User: Which surface of the target does this binder cover? The target is a DUF1792 domain-containing protein from Helicobacter sp. MIT 03-1614, and the binder is a 79-residue minibinder.

Target: MKKYLVPHKEYGATEMSQIYATLEKYDFERHYALLKQLFVDKKIVVICGDKVLANVQYSIFEGVKEIFYIYGATKHAYQGVPRLKEQILKFSKDYVLIFALGPAGKALGYEMFKLGYRVLDIGHSIKDYDAYKRNVKMDLQGIAEFFAPDE

Starting binder: GPLRIEAEHRRMPNATQVTLRVRDEDGREYEYPVLVLASVGRVRIAPQNDDRRLELEVRASPDGRRVEVRLLERERRRR

Folding the sequences together gives this model.
């Protein structure tokens, strides 16, 4: 996990975010076990879209000590970044920041990393993990719609 | 009108799914889904898609039959 989740220190690669949705054969259980180890027993702040948790039955965050969600808009997210940053700065650096907000989230996540936070950008892993646990597969159109930003 | 917050909940494996329905003073309605893990018992959220920031705490009993919502913080409406 350390090599492909944190290739250059304290932030992970986004390529892992849709592995269940796009791969037919893979050691999904090992993948998600290793990802979860990065935040187990940690206090986390999750920066994500306000509809990403709709219909989610299985949380990838099982095992964390505390969760705070900061909901941002997944569309036009660049306009909301200063407000998100203000909220994040209220948390001490012993919180792990978890971004699931698309391109604007990646830029903000890197900025917060430079300020001394531990940062993980997990891309679409919230919905991908839920689909894995529910044993739900979709075609390419369903994948695009399932992971589409909210309007 | 006054700020109103209602919650609907449903038991899930190892969690309680909670849907918060919020009506602000201007009558706008918002829906915020959360998942309260049984192992943690609570979750906090800061929605950003209304004119005023809300900070809410949602607690759920381990069996998912009881849910409590608290308003922790509320910022002034932007002008």
């Amino acid at each position: 996990m350390k090599k492909y989740l944190v290739p250059h220190k304290e932030y992970g690669a986004t390529e892992m975010s849709q592995i269940y949705a796009t791969l037919e054969k893979y050691d999904f259980e090992r993948h998600y076990a290793l990802l979860k180890q990065l935040f187990v027993d940690k206090k986390i702040v999750v920066i994500c879209g306000d509809k990403v948790l709709a219909n989610v039955q299985y949380s990838i965050f099982e095992g964390v000590k505390e969760i705070f969600y900061i909901y941002g808009a997944t569309k036009h997210a660049y306009q909301g970044v200063p407000r998100l940053k203000e909220q994040i700065l209220k948390f001490s650096k012993d919180y792990v920041l978890i971004f699931a907000l698309g391109p604007a989230g990646k830029a903000l996540g890197y900025e917060m990393f430079k300020l001394g936070y531990r940062v993980l950008d997990i891309g679409h892993s919230i919905k991908d993990y839920d689909a894995y646990k529910r044993n739900v597969k979709m075609d390419l159109q369903g994948i695009a719609e399932f992971f589409a930003p909210d309007e | 009108g006054p700020l109103r917050i209602e919650a609907e909940h449903r038991r899930m494996p190892n969690a309680t799914q909670v849907t918060l329905r919020v009506r602000d003073e201007d009558g706008r309605e918002y829906e915020y889904p959360v998942l309260v893990l049984a192992s943690v018992g609570r979750v906090r959220i800061a929605p950003q898609n209304d004119d005023r920031r809300l900070e809410l705490e949602v607690r759920a009993s381990p069996d998912g039959r009881r849910v409590e919502v608290r308003l922790l913080e509320r910022e002034r409406r932007r002008r």

Model: It covers an exposed strand, target E66 to Y71, the loop before it, and nearby helix residues such as R83. The binder's fourth strand pairs with that strand through backbone hydrogen bonds. All structures and binding outcomes here are computed by a model, with nothing measured in an assay.

User: The first candidate has P33E, L35M and R53E. Binder P33 touches target L53, A54 and Y71, L35 touches target S59, and R53 sits by target R83. What is the expected affinity change?

Model: A large decrease, with no reliable pose. Relieving the repulsion between arginines sounds useful, but losing the rigid proline may cost more. The swaps cannot be judged separately.

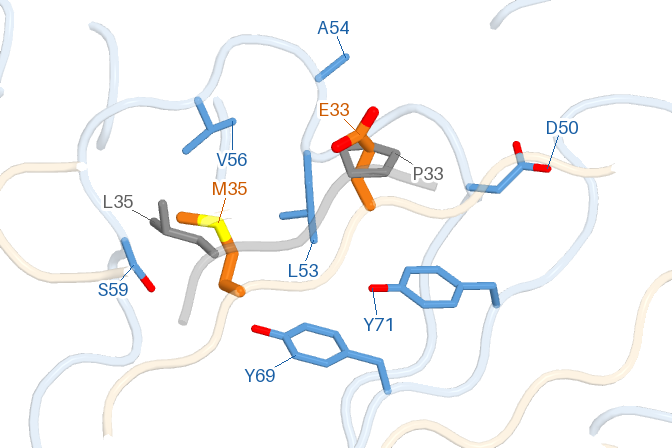
P33E and L35M near target L53, A54, S59 and Y71, with old side chains gray, new ones orange and target residues blue. Dashes in these pictures mark polar contacts in a single prediction; the description keeps to bonds found in a majority of the models.

User: Take Y32F, R44L and R53Y. Y32 rests on target Y71, R44 contacts target F68 and salt-bridges target E66, and R53 neighbors target R83. Help, hindrance or neither?

Model: A major predicted hindrance. The model cannot place the binder confidently. Losing a hydroxyl or the salt bridge could contribute.

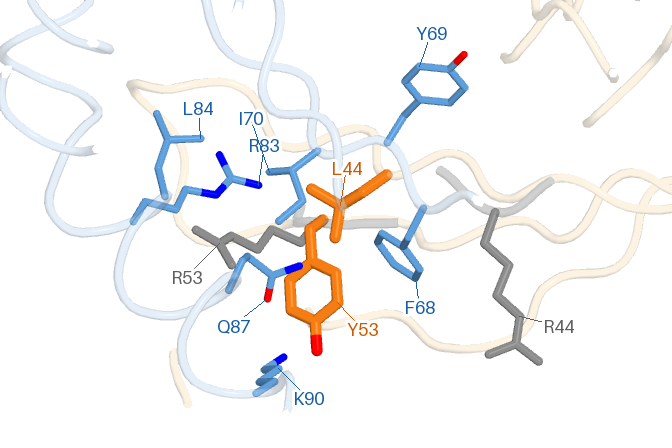
R44L and R53Y near target F68, Y69 and R83.

User: Binder E73 has no steady target contact. Does E73R make a better or worse binder?

Model: Neither; predicted binding stays comparable, and the start remains the working design. The arginine approaches the like-charged target K90, apparently at little cost.

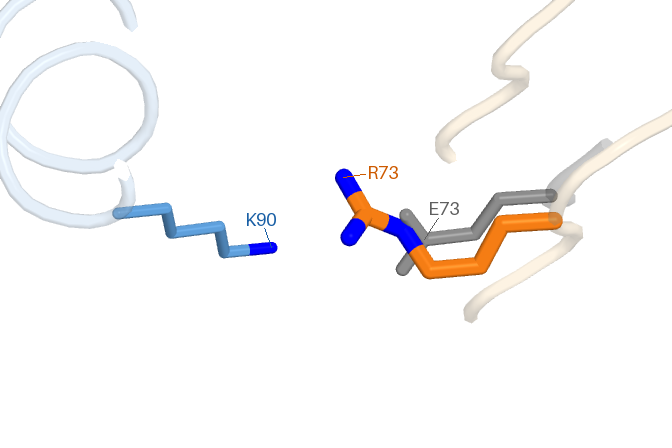
E73R beside target K90.

User: What affinity change is expected from A46V, Q48I and E55N? A46 and Q48 pair with the target strand's backbone, Q48 also touches target R83, and A46 and E55 touch target F68.

Model: A steep drop, with no dependable pose. The branched side chains may disturb the pairing, though no single swap is isolated.

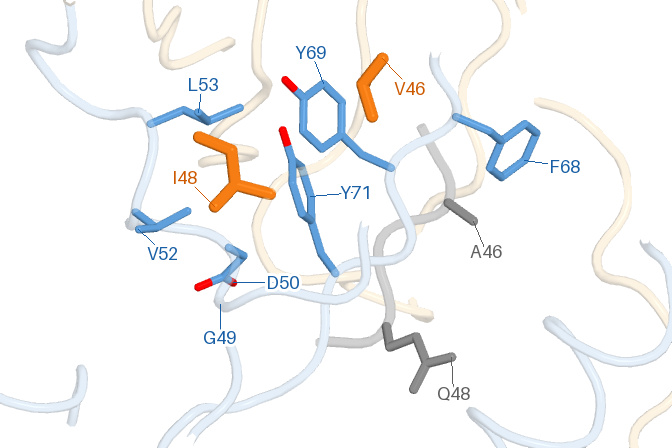
Q48I and A46V near target F68, Y69 and Y71.

User: Your verdict on Q17L, S61D and E73R? Only Q17 has a steady contact, a hydrogen bond to the backbone of target V56.

Model: A serious hindrance in the prediction, which leaves the pose uncertain. E73R is tolerated alone, so suspicion falls on the others, especially leucine, whose side chain cannot form that bond.

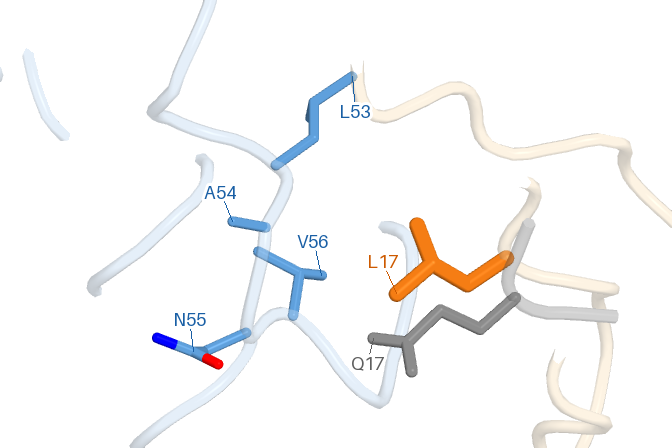
Q17L near target N55 and V56.

User: Better or worse with N14K, Q17F and A46G? N14 grazes target E62, Q17 bonds to target V56, and A46 lies against target F68.

Model: A much worse predicted binder, without a convincing pose. Position 17 again loses its amide, and glycine may loosen the pairing strand.

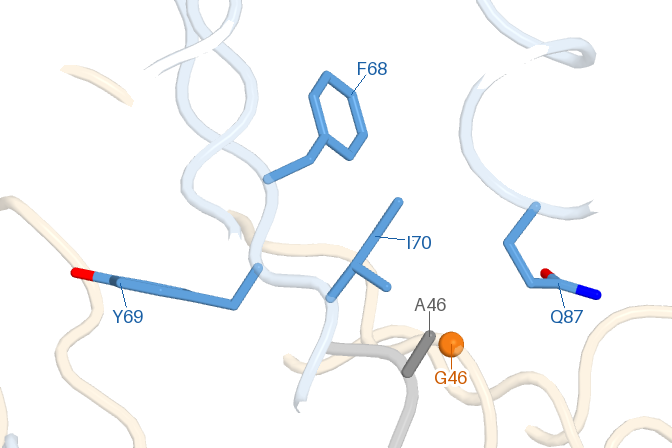
A46G near target F68, Y69 and I70.

User: Binder I45 packs against target Y69 and Y71. How should I45E alone change affinity?

Model: It is predicted to fall sharply, and no clear pose emerges. The tyrosine rings probably need a nonpolar partner, since burying a carboxylate costs it its water.

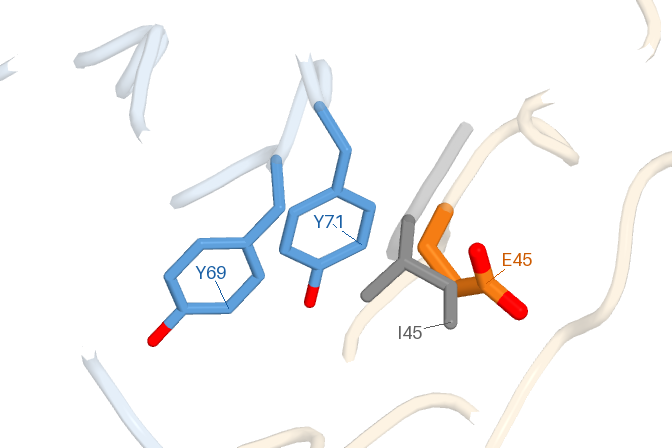
I45E beside target Y69 and Y71.

User: Do E31R, Y32F and L35F help or hinder? E31 brushes target D50, Y32 meets target Y71, and L35 meets target S59.

Model: They hinder greatly in the model, and the placement is unreliable. Phenylalanine may crowd position 35, but Y32F also recurs, so the cause is unclear.

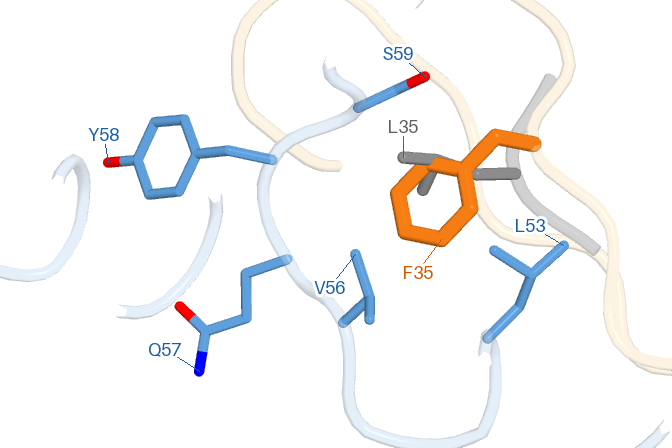
L35F near target V56, Y58 and S59.

User: Binder R74 makes no steady contact with the target. Is the R74E candidate better or worse?

Model: A far better predicted binder, and it becomes the working design. E74 makes no steady contact either. Elsewhere, binder A46 gains target I70, and binder R77 replaces R53 beside target R83. These shifts hardly explain the gain; reduced positive charge may play a part.

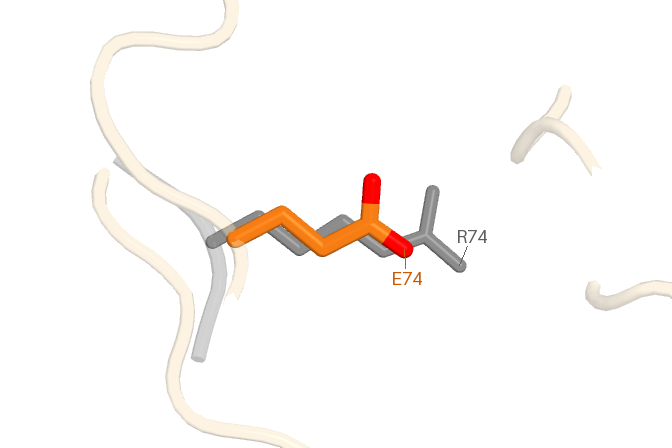
R74E, with no target residue close enough to draw.

User: What is the expected change with A15N, V40L and A46I? A15 has no steady contact, V40 skims target V64 and K65, and A46 touches target F68 and I70.

Model: An increase in predicted affinity, so all three carry forward. N15 hydrogen-bonds to the backbone of target Q57, L40 lies against target K65 and E66, and I46 keeps the strand pairing while touching target I70 and Q87. Together they plausibly fit more snugly, even though binder R44 loses its salt bridge.

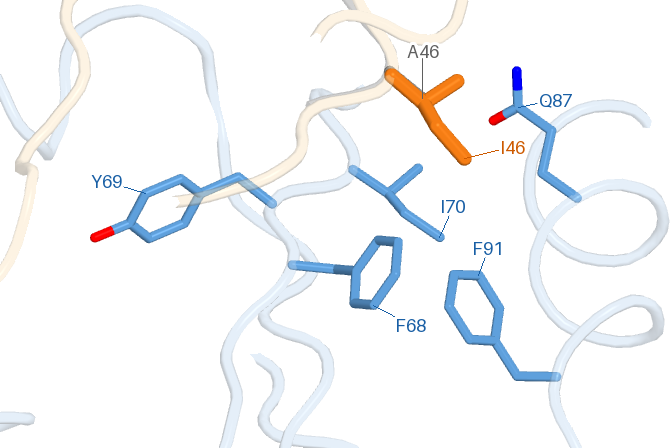
A46I near target F68, I70 and Q87.

User: Y32 now rests against target D50 and Y71. Help or hindrance from Y32K?

Model: A large predicted hindrance. Lysine touches only D50, without a salt bridge, and binder P33 loses target L53. The tyrosine may help shape this part of the binder in a way flexible lysine cannot.

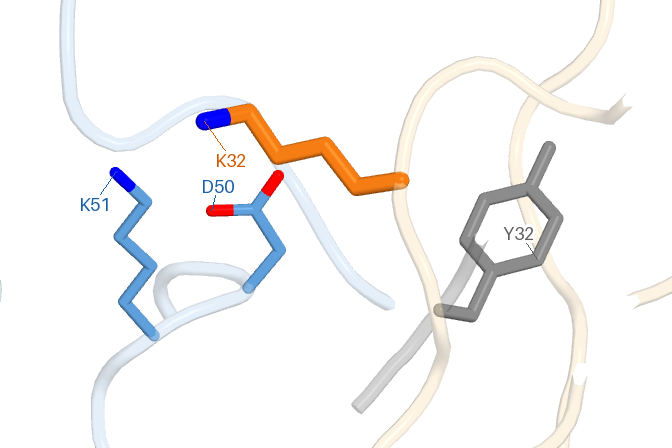
Y32K near target D50 and K51.

User: Better or worse with R10A, V34T and Q48Y? R10 grazes target N55, V34 touches target Y69, and Q48 now only brushes target Y71, G72 and R83.

Model: A better binder by prediction, and the new working design. A10 has no steady contact, T34 hydrogen-bonds to target Y71, and Y48 lies against target G72, A73 and R83. Aromatic rings suit arginine, so that packing and the new bond may both contribute. Binder Y32 loses target Y71, so that contact alone seems not to explain its importance.

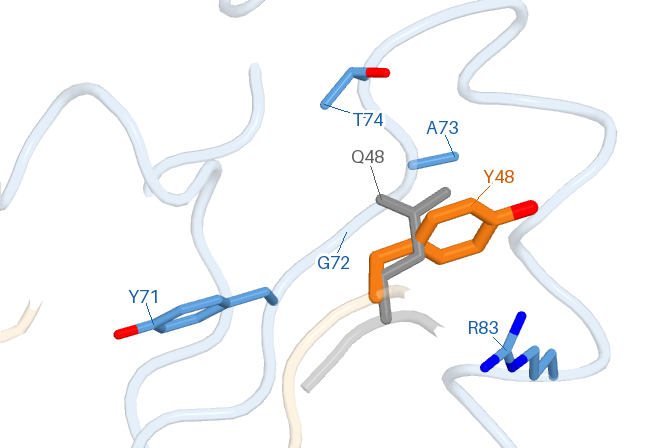
Q48Y near target G72, A73 and R83.

User: E73 still has no steady contact. What affinity change is expected from E73R in this design?

Model: None to speak of, and it is not kept. The arginine again nears target K90, probably exposed enough for water to soften the repulsion.

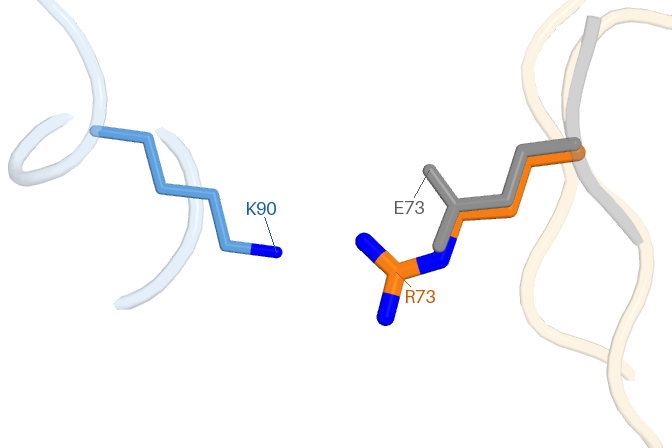
E73R near target K90.

User: Your verdict on I45E, E55Y and R77K? I45 sits on target Y69 and Y71, E55 on target F68, and R77 on target R83.

Model: A severe predicted hindrance, with no trustworthy pose. I45E does this alone in the starting design, making it the likely cause.

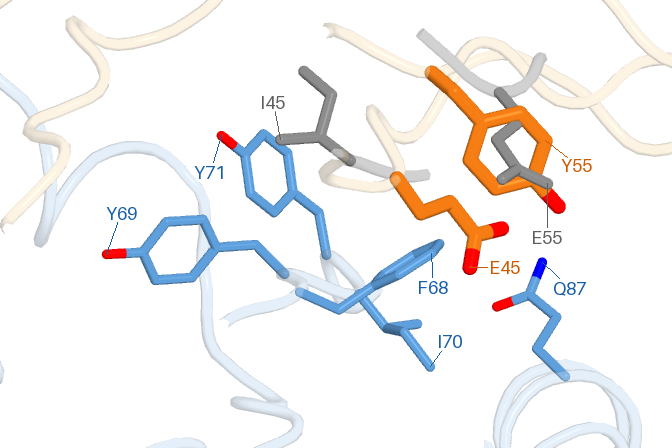
I45E and E55Y near target F68, Y69 and Y71.

User: And I45V, against those same target tyrosines: better or worse?

Model: Neither; modelled binding is comparable, and isoleucine stays. Valine still reaches both rings, suggesting that nonpolar character matters more here than one extra carbon.

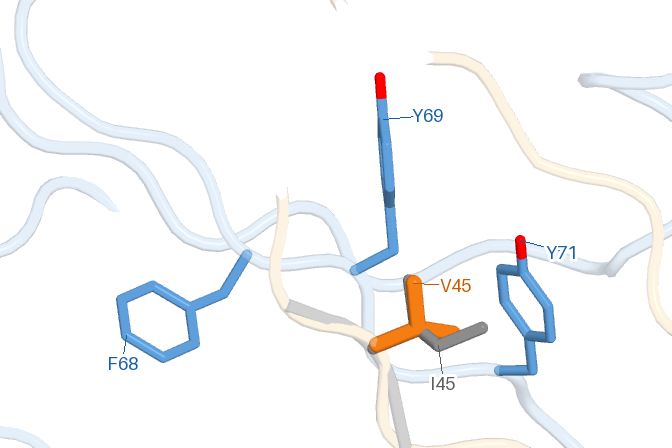
I45V beside target Y69 and Y71.

User: Binder S39 hydrogen-bonds to target E62 through both backbone and side chain. What does S39K do to expected affinity?

Model: Very little, so serine stays. Lysine forms a salt bridge with E62, but the hydrogen bonds from binder positions 38 and 39 disappear, probably an even trade.

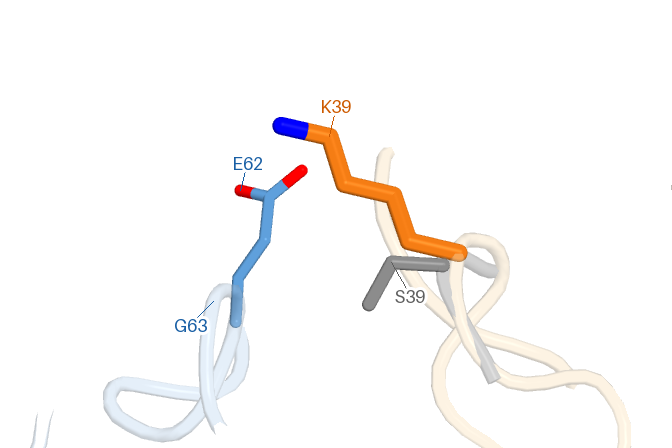
S39K near target E62 and G63.

User: Do L35K, I45T and Y48F help or hinder? L35 contacts target V56 and S59, I45 the target tyrosines, and Y48 target G72, A73 and R83.

Model: They are predicted to hinder badly, leaving the pose unresolved. Putting a charge and a hydroxyl into nonpolar packing positions is a plausible cause.

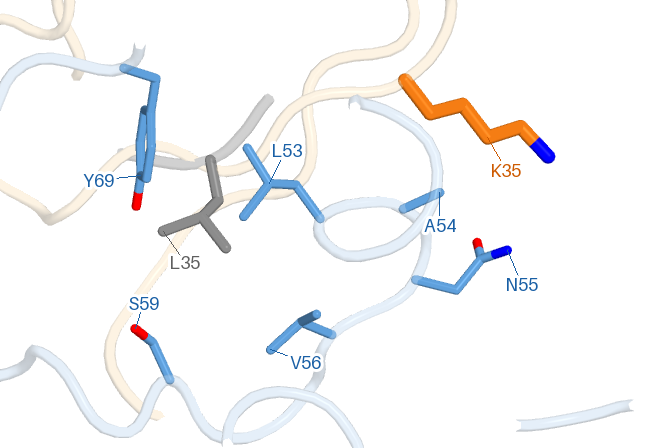
L35K near target L53, V56 and S59.

User: Better or worse with N15F, Y32H and R52D? N15 bonds to the backbone of target V56 and Q57, Y32 grazes target D50, and R52 grazes target R83.

Model: Much worse in the prediction, despite new contacts. F15 spreads over target V56 to S59, H32 touches target D50, and D52 salt-bridges target R83 and bonds to target Q87, though near the like-charged target E86. Binder positions 15 and 17 lose their hydrogen bonds to the target loop, which may outweigh those gains.

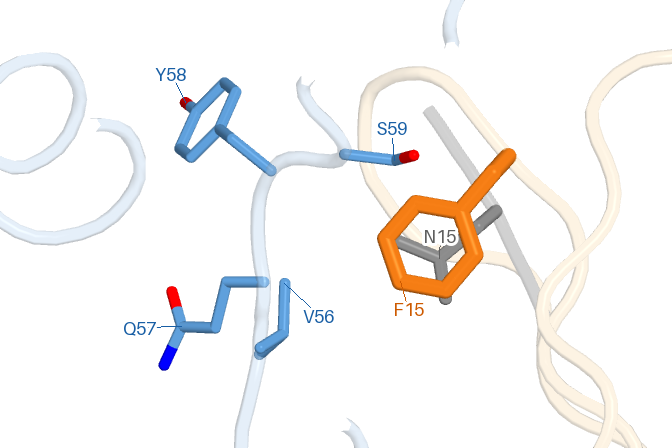
N15F near target V56, Q57, Y58 and S59.

User: What affinity change is expected from P33G, L37Y and R44S? P33 touches target D50, A54 and Y71, L37 touches target F61, E62 and I67, and R44 contacts target F68 and Y69.

Model: A large decrease. S44 keeps its contacts, and Y37 gains hydrogen bonds to target S59 and F61 but leaves target I67. G33 retains only its backbone bond to target Y71, and binder T34 loses its bond there. Lost packing and added flexibility may be responsible.

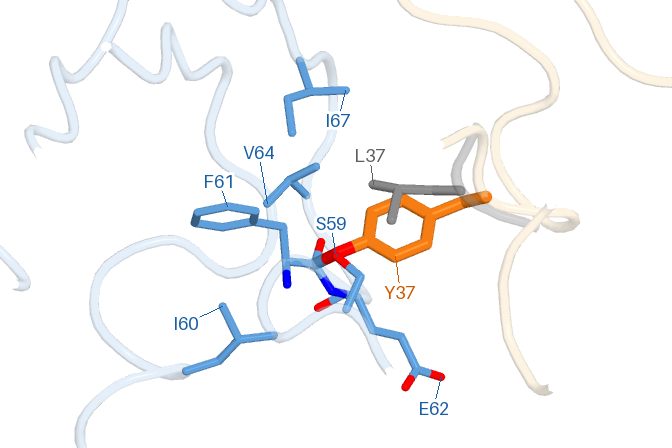
L37Y near target S59, F61, E62 and I67.

User: Which design is best overall?

Model: The working design carrying R10A, A15N, V34T, V40L, A46I, Q48Y and R74E. It is predicted to bind far better than the start, with a confidently modelled interface.

Final binder: GPLRIEAEHARMPNNTQVTLRVRDEDGREYEYPTLVLASLGRVRIIPYNDDRRLELEVRASPDGRRVEVRLLEEERRRR

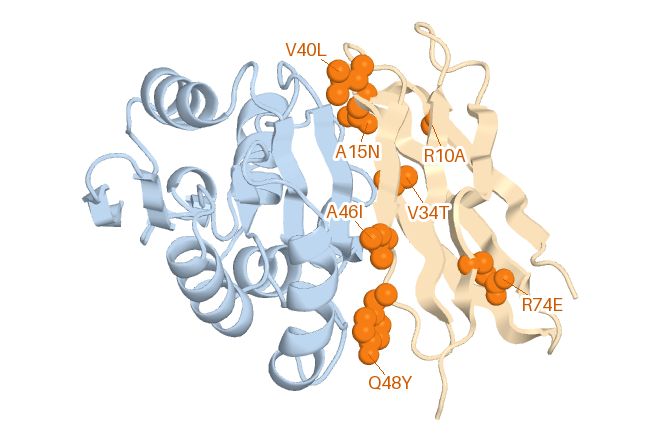
The whole final complex, with the target pale blue, the binder pale orange and side chains that differ from the start as orange spheres.

User: What does this target want from a binder?

Model: The predictions favor backbone pairing from binder positions 44 and 46 to target Y69 and Y71, with isoleucine or valine at 45 against those rings. They also favor tyrosine at 32 and glutamate over arginine at 74, though contacts explain neither well.

Other preferences rest on combined swaps and are less certain. Along the target loop, the predictions favor amides at binder 15 and 17 for backbone hydrogen bonds, and proline at 33 with leucines at 35, 37 and 40 for packing. Around the target strand, they favor threonine at binder 34, isoleucine at 46, and tyrosine at 48 against target R83.

They disfavor glutamate at binder 45 and lysine at 32 most clearly. Giving up hydrogen bonds to the target loop also looks risky, and an added salt bridge does not by itself raise predicted affinity.